Fitting a helical minibinder to an FHA domain

How does a small helical protein grip a surface where greasy and charged side chains sit side by side? This site on an FHA domain-containing protein mixes aromatic rings and aliphatic groups with glutamates and an arginine, spread over strands and loops. A binder has to cover the nonpolar parts without stranding polar groups away from water.

The target sequence, possibly one domain of the protein: MFKLSCNDSQTSIPDGSDLKLGRAQSNDIVCDDREASRFHGEFKVQSGQLTYRDLESTNGTLVNGEKVAPYMWQILTDGHTVQIGDWVATVVVVEEKASTSAKREHKLPMPTVDPAGPTSASEVTGRHVIPPELRADK

The 64-residue starting binder: SDREKKEIIKILEEYAEILKEKKNSELLYEFAKSVIKDFKERDISIKTMRNVAKKYESYVKALD

The predicted pose of the binder on its target:
Amino acid sequence: MFKLSCNDSQTSIPDGSDLKLGRAQSNDIVCDDREASRFHGEFKVQSGQLTYRDLESTNGTLVNGEKVAPYMWQILTDGHTVQIGDWVATVVVVEEKASTSAKREHKLPMPTVDPAGPTSASEVTGRHVIPPELRADK
Amino acid sequence: SDREKKEIIKILEEYAEILKEKKNSELLYEFAKSVIKDFKERDISIKTMRNVAKKYESYVKALD
Repeated sequence: MFKLSCNDSQTSIPDGSDLKLGRAQSNDIVCDDREASRFHGEFKVQSGQLTYRDLESTNGTLVNGEKVAPYMWQILTDGHTVQIGDWVATVVVVEEKASTSAKREHKLPMPTVDPAGPTSASEVTGRHVIPPELRADK
Repeated sequence: SDREKKEIIKILEEYAEILKEKKNSELLYEFAKSVIKDFKERDISIKTMRNVAKKYESYVKALD
């Protein structure tokens, strides 16, 4: 289970969900920052991985402080940030809620998925993510 | 530009088929399907479409 911590609130991202992010009220996550486009980006949980992509927004998105390429999916892990202007969301991984009673707040024993863009360590402390440009041939 | 966009979508579909068949690339395949759907349904700039196709070409080459 994933959560986004922004300002003083948290938003849960259910497994298997696809949540739109932007300034428009029709988004699942509304970013009320003047630098956000009406439909700025989206979060998607796929194969147990939280992912994000920018939807060709006017001002772009910073993932862990680095501007990401539009429409390229970024894998997010615990402690990663998504930033639009002054709006910052931090990923919080909640390992279990319904089945597992143990919590692993910042150290996940499992490696991250490798086949897409950046590979993330299971660091809660917000370790940097490999830029979306990191891949086979560059 | 219409013709070029259709050509890019076709190329991405070919890359997605390659990703579908490669081990440990299921997530990349899901990513590619998502992008192809949006390219068909939304008016996305040709600059972004070219860049995405270039990135997926690199992904496919790295898997070989």

All structures and binding changes here are a computer model's predictions, not laboratory observations. Each variant is compared with the parent sequence, the best design up to that point, and every substitution is in the binder.

1. Problem: What does Phe31→Tyr/Asp38→Ala/Tyr59→Ser do? On helix 2, Phe31 rests against target Gln46, Thr51 and Trp73, while Asp38 forms a salt bridge with target Arg53. On helix 3, Tyr59 covers target Met72. Solution: The variant is predicted to weaken binding sharply, and no reliable complex emerges. Losing a charge pair and a ring while making another ring more polar could all contribute.

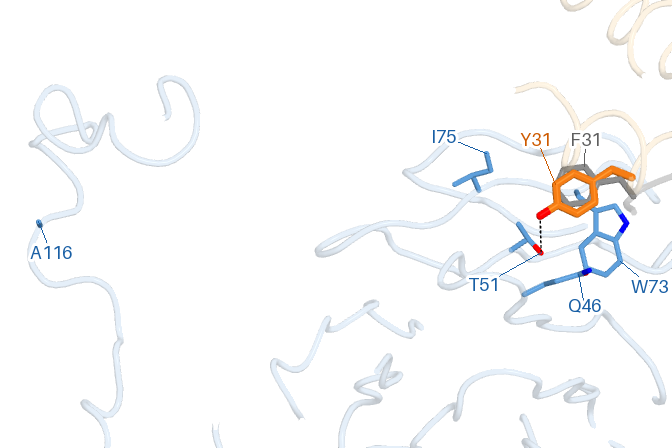
Phe31→Tyr near target Gln46, Thr51, Trp73 and Ile75, with the old side chain gray, the new one orange and target residues blue. In every panel, a dashed line is a polar contact in that particular model; the description keeps to bonds found in a majority of the models.

2. Problem: How does Ser34→Thr fare? This helix 2 serine hydrogen-bonds to target Arg53 and lies against target Trp73. Solution: It is predicted to strengthen binding and enters the parent sequence. The binder resettles, and Thr34 both touches Trp73 and hydrogen-bonds to it. Threonine keeps a hydroxyl and adds a methyl, which plausibly suits the border of an aromatic patch.

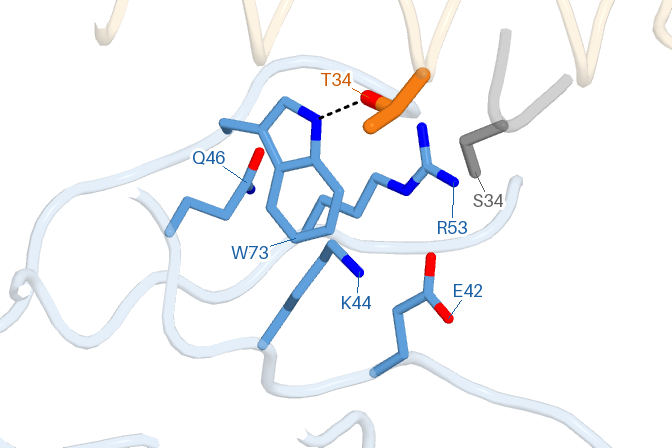
Ser34→Thr among target Glu42, Lys44, Gln46, Arg53 and Trp73.

3. Problem: What comes of Asp43→Pro/Lys47→Arg/Lys55→Ser? Loop residue Asp43 grazes target Glu56. On helix 3, Lys47 has no lasting partner and Lys55 leans on target Met72. Solution: Predicted binding strengthens, and all three are carried forward. The binder shifts, but these positions keep their contacts. Proline may stiffen the loop and remove an acid near Glu56, though no single substitution can be credited.

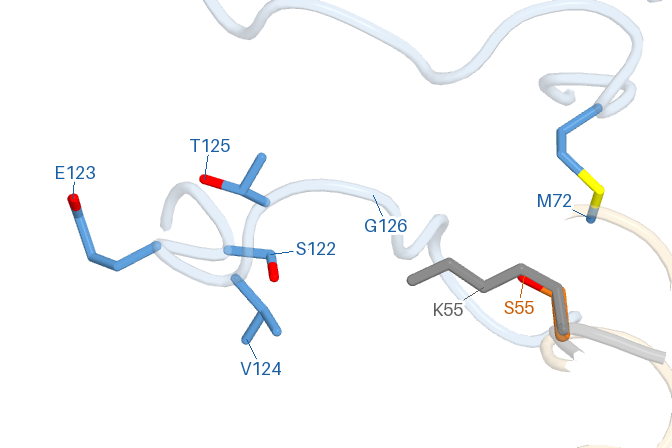
Lys55→Ser with target Met72 and the stretch from Ser122 to Gly126.

4. Problem: Does Glu30→Gln matter? This helix 2 glutamate only brushes target Gln46 and Ser47. Solution: Predicted binding is about the same, so the parent sequence stays. Gln30 still skims Gln46, suggesting that the charge does little here.

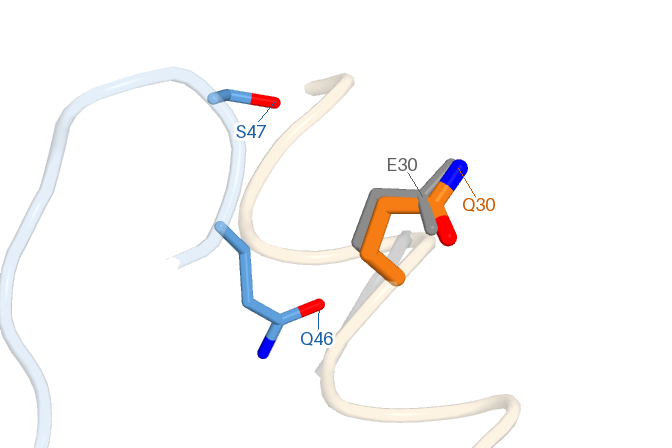
Glu30→Gln beside target Gln46 and Ser47.

5. Problem: What about Leu27→Tyr/Glu30→Leu/Ala62→Pro? Leu27, on helix 2, nestles against target Gln46, Gln49 and Ile75. Glu30 is peripheral, and Ala62, on helix 3, has no regular partner. Solution: The set is predicted to weaken binding. Tyr27 keeps Ile75 and reaches target Pro111 but leaves both glutamines, and binder Tyr59 comes off target Met72. The larger ring may fit poorly, or proline may distort the end of helix 3.

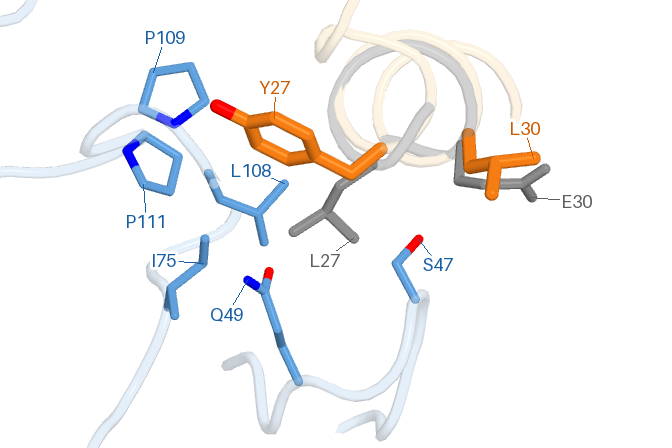
Leu27→Tyr/Glu30→Leu near target Ser47, Gln49, Ile75 and Pro111, with the old binder overlaid on the new pose.

6. Problem: What follows from Leu28→Trp/Ser45→Tyr/Thr48→Gly? Leu28, on helix 2, touches target Pro131 and Leu134. Loop residue Ser45 and helix 3 residue Thr48 both hydrogen-bond to target Glu56, and Thr48 also meets target Pro70 and Tyr71. Solution: Binding is predicted to weaken greatly, with no dependable placement of the binder. Removing both short hydroxyl side chains around Glu56 is a likely cause, although the bulky tryptophan may share the blame.

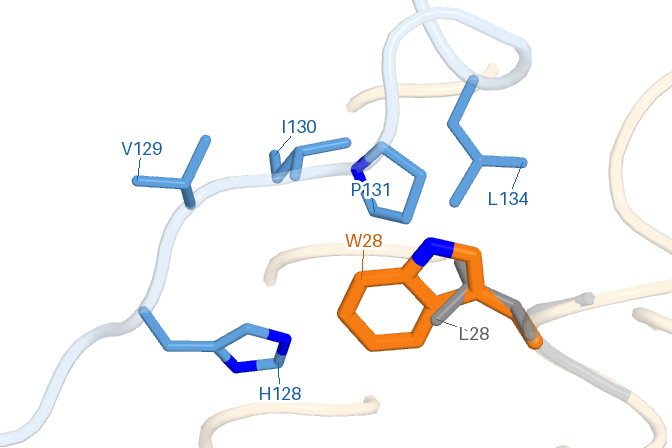
Leu28→Trp near target Ile130, Pro131 and Leu134, with the variant overlaid on the earlier pose.

7. Problem: How does the site respond to Leu28→Val/Glu30→Gln/Thr34→Phe? Leu28 lies against target Pro131 and Leu134, Glu30 skims target Gln46 and Ser47, and Thr34 hydrogen-bonds to target Trp73. Solution: The model predicts much weaker binding. Val28 moves to target Met110, Phe34 trades its hydrogen bond for contact with target Lys44, and binder Tyr59 loses target Met72. Since Gln30 alone is neutral, suspicion falls on the other two substitutions.

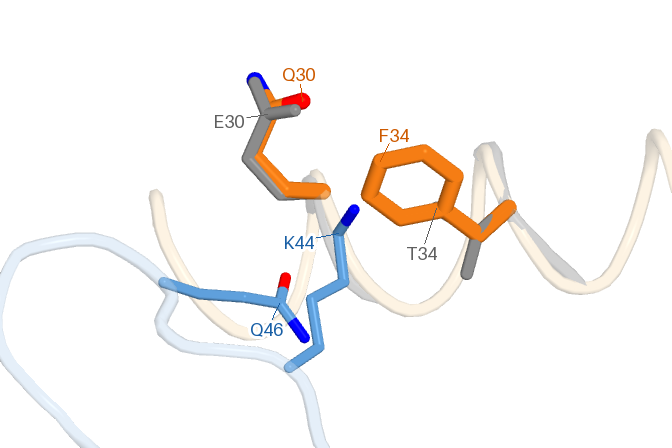
Thr34→Phe/Glu30→Gln near target Lys44 and Gln46, with the old binder overlaid on the new pose.

8. Problem: Where does Lys23→Arg/Leu27→Phe/Tyr59→His lead? Loop residue Lys23 has no settled partner, Leu27 meets target Gln46, Gln49 and Ile75, and Tyr59 covers target Met72. Solution: It is predicted to weaken binding markedly. Phe27 retains only Ile75, while His59 and Arg23 hold no contact. Thinner packing on both helices probably explains the loss.

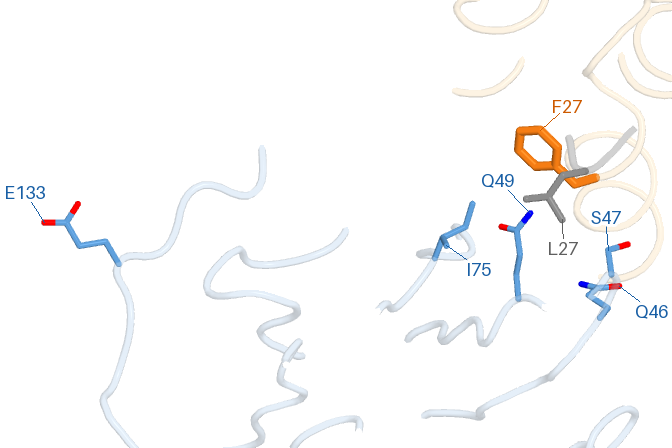
Leu27→Phe near target Gln46, Ser47, Gln49 and Ile75.

9. Problem: What is the effect of Leu28→Tyr/Thr34→Asp/Tyr59→Ile? The old residues contact target Pro131 and Leu134, target Trp73, and target Met72, respectively. Solution: Predicted binding weakens. Yet Tyr28 hydrogen-bonds to the backbone of target Leu108, and Asp34 keeps Trp73 while forming salt bridges with target Lys44 and Arg53. Ile59 only grazes Met72 and Leu108. That looser packing, or the cost of pulling an aspartate out of water, may outweigh the new bonds.

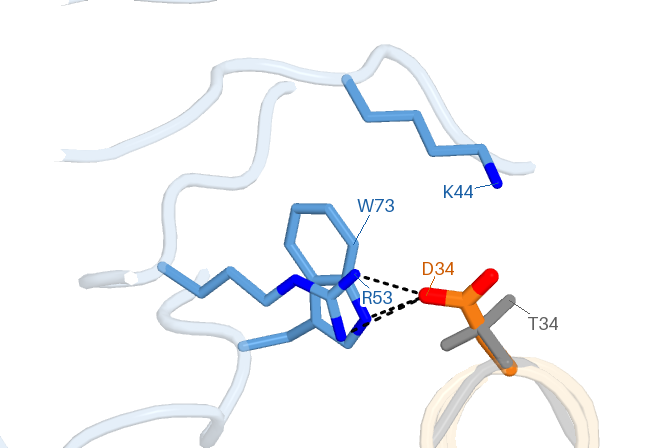
Thr34→Asp with target Lys44, Arg53 and Trp73, the old binder overlaid on the new pose.

10. Problem: What happens with Glu30→Gln/Tyr56→Ile/Tyr59→Gln? Glu30 sits at the rim, and both helix 3 tyrosines press against target Met72. Solution: This is predicted to weaken binding severely, and the model finds no convincing complex. Methionine sulfur interacts favorably with aromatic rings, so removing both is the likely trouble.

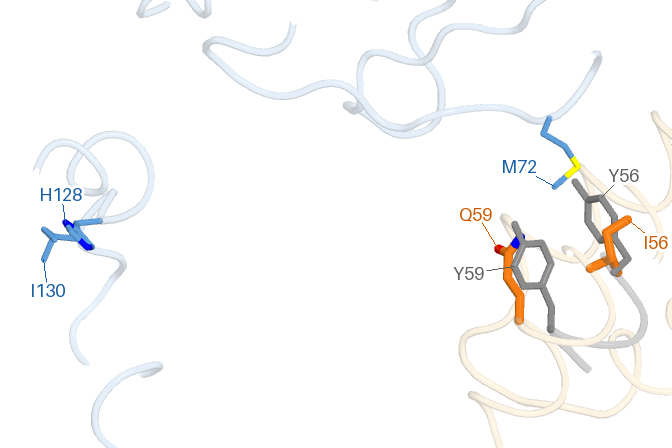
Tyr59→Gln/Tyr56→Ile around target Met72, His128 and Ile130.

11. Problem: How does Leu27→Tyr/Asp38→Glu/Tyr59→Phe compare? Leu27 touches target Gln46, Gln49 and Ile75, and Tyr59 target Met72. Asp38 pairs with target Arg53, close to target Tyr71 and the like-charged target Glu42. Solution: A large drop in binding is predicted, with no trustworthy arrangement to inspect. Two substitutions are conservative, but even a longer acid or a missing hydroxyl could matter alongside the extra bulk at position 27.

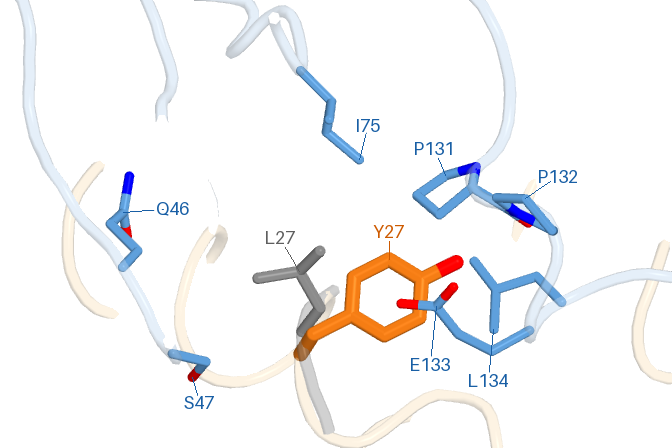
Leu27→Tyr near target Gln46, Ile75 and Leu134, with the variant overlaid on the earlier pose.

12. Problem: What does Leu27→Phe/Leu28→Tyr/Phe31→Tyr do to helix 2? Leu27 and Phe31 together cover target Gln46, Gln49, Thr51, Trp73 and Ile75, while Leu28 meets target Pro131 and Leu134. Solution: The trio is predicted to weaken binding substantially. Phe27 and Tyr28 lose touch with the target, and Tyr31 keeps only Trp73. Enlarging three neighbors at once may stop the helix from seating.

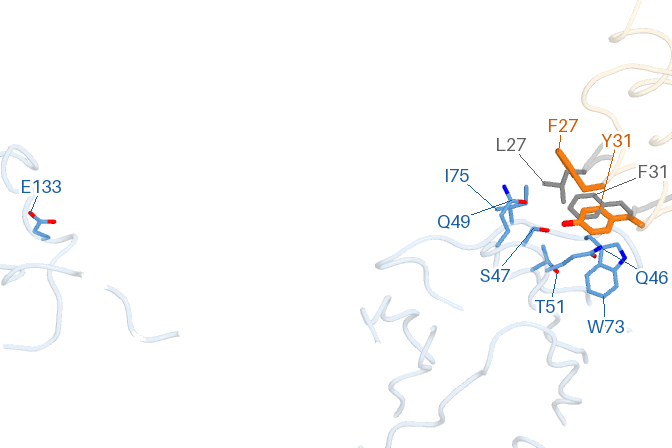
Phe31→Tyr/Leu27→Phe near target Gln46, Gln49, Thr51, Trp73 and Ile75.

13. Problem: What does Glu30→Leu do alone? The glutamate lightly touches target Gln46 and Ser47. Solution: Binding is predicted to hold steady, and the substitution is not kept. Leu30 makes the same glancing contacts, so it probably buries little surface.

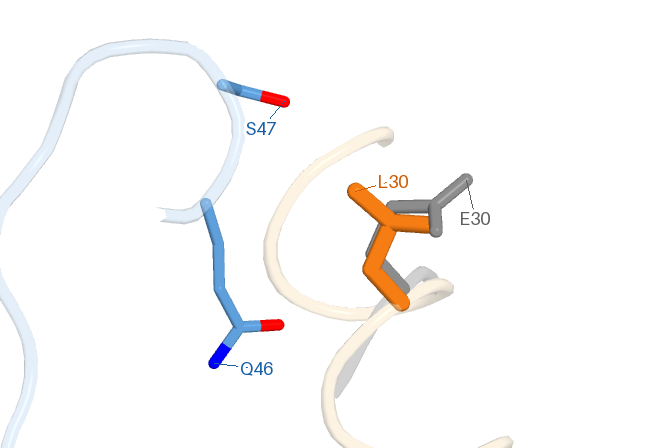
Glu30→Leu beside target Gln46 and Ser47.

14. Problem: Does Ile44→Val change anything? This loop isoleucine rests on target Tyr71. Solution: The model predicts no real change in binding, and Ile44 stays. Valine keeps the contact and, as the binder adjusts, its Phe39 also reaches Tyr71, perhaps making up for the lost carbon.

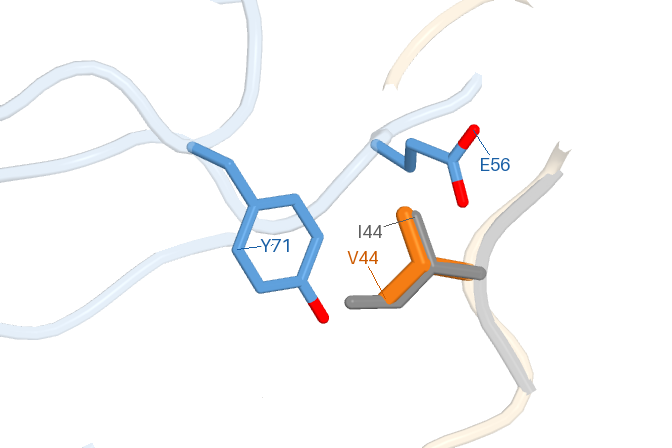
Ile44→Val near target Glu56 and Tyr71, with the old binder overlaid on the new pose.

15. Problem: What results from Ser25→Met/Leu28→Tyr/Lys54→Arg? Ser25, in a loop, and Lys54, on helix 3, lack consistent partners, while Leu28 touches target Pro131 and Leu134. Solution: The combination is predicted to strengthen binding, and all three join the parent sequence. Met25 and Tyr28 both settle against target Leu108, and Arg54 brushes target Ile130. A shared hydrophobic patch may be the reason, but Tyr28 also appears in two weaker variants, so it guarantees nothing by itself.

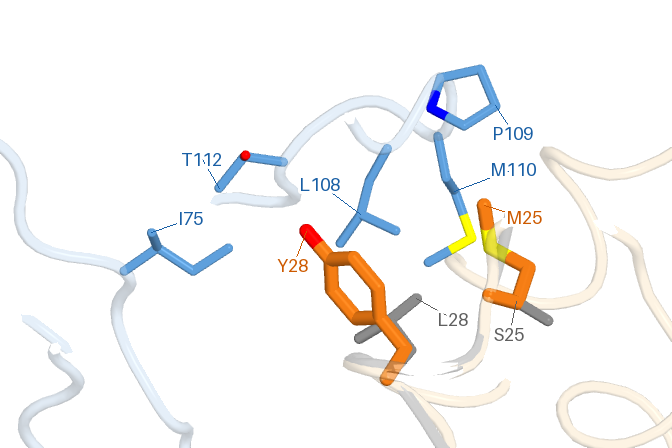
Leu28→Tyr/Ser25→Met near target Ile75, Leu108 and Met110, with the old binder overlaid on the new pose.

16. Problem: What about Arg3→Ile/Asn24→Gly/Phe31→Met? Arg3, on helix 1, and loop residue Asn24 have no regular partners, whereas Phe31 spans target Gln46, Thr51, Trp73 and Ile75. Solution: Predicted binding is essentially unchanged, so the parent sequence stands. Met31 keeps only Trp73, but binder Tyr28 gains Ile75 and binder Val52 gains target Tyr71. Neighbors may be compensating around a flexible, still nonpolar side chain.

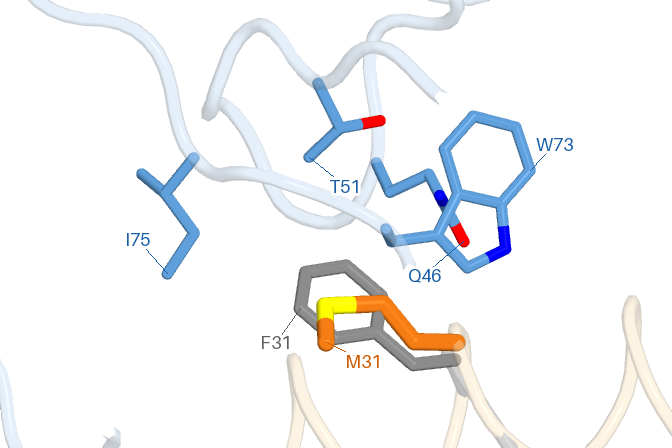
Phe31→Met near target Gln46, Thr51, Trp73 and Ile75.

17. Problem: How does Asn24→Lys/Tyr56→Lys/Leu63→Phe fare? Tyr56 lies against target Met72, while Asn24 and helix 3 residue Leu63 have no stable contacts with the target. Solution: It is predicted to weaken binding considerably. None of the new residues engages the target, and binder Tyr59 also slips off Met72. Replacing a ring with a charge probably unravels this cluster.

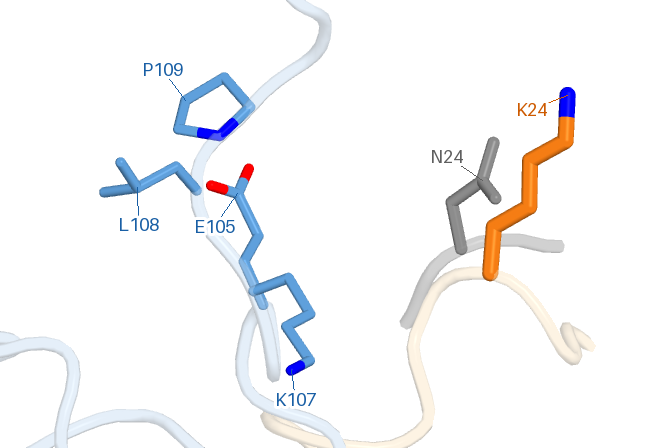
Asn24→Lys near target Glu105, Lys107, Leu108 and Pro109.

The best design overall is variant 15, which carries Ser25→Met/Leu28→Tyr/Ser34→Thr/Asp43→Pro/Lys47→Arg/Lys54→Arg/Lys55→Ser. It is predicted to bind far more strongly than the starting binder, with a confidently modelled interface.

Its sequence: SDREKKEIIKILEEYAEILKEKKNMELYYEFAKTVIKDFKERPISIRTMRNVARSYESYVKALD

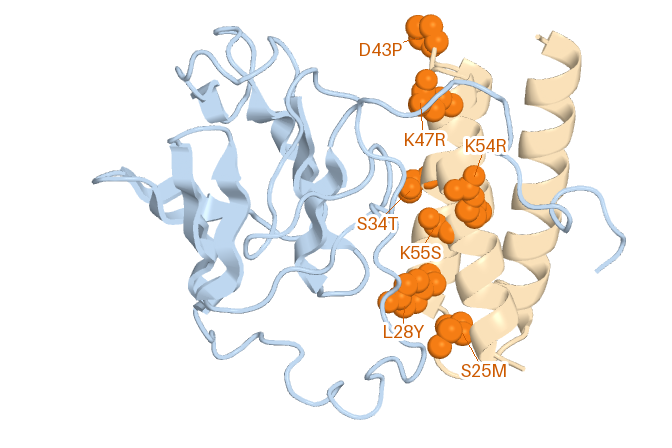
The final complex, with the target pale blue, the binder pale orange and side chains that differ from the start as orange spheres.

So what does this target want? On helix 2, the predictions favor leucine at binder position 27 and a nonpolar residue at 31, phenylalanine or possibly methionine, over the surface around target Gln46, Trp73 and Ile75. Threonine at 34 is the only substitution that improves predicted binding in isolation. Nearby, Met25 and Tyr28 together cover target Leu108.

Farther along, the favored design keeps binder Asp38 opposite target Arg53, the hydroxyls of binder Ser45 and Thr48 on target Glu56, and a branched aliphatic residue at 44 against target Tyr71. Binder Val52, Tyr56 and Tyr59 gather around target Met72. Position 30 tolerates acidic, neutral polar and greasy side chains alike.

The predictions argue against rings at binder positions 27 or 34, aspartate at 34, tyrosine at 31, and replacing Asp38, Ser45, Thr48, Tyr56 or Tyr59. Every such variant is predicted to bind more weakly, but each carries several substitutions, so these are warnings about combinations and not verdicts on single residues.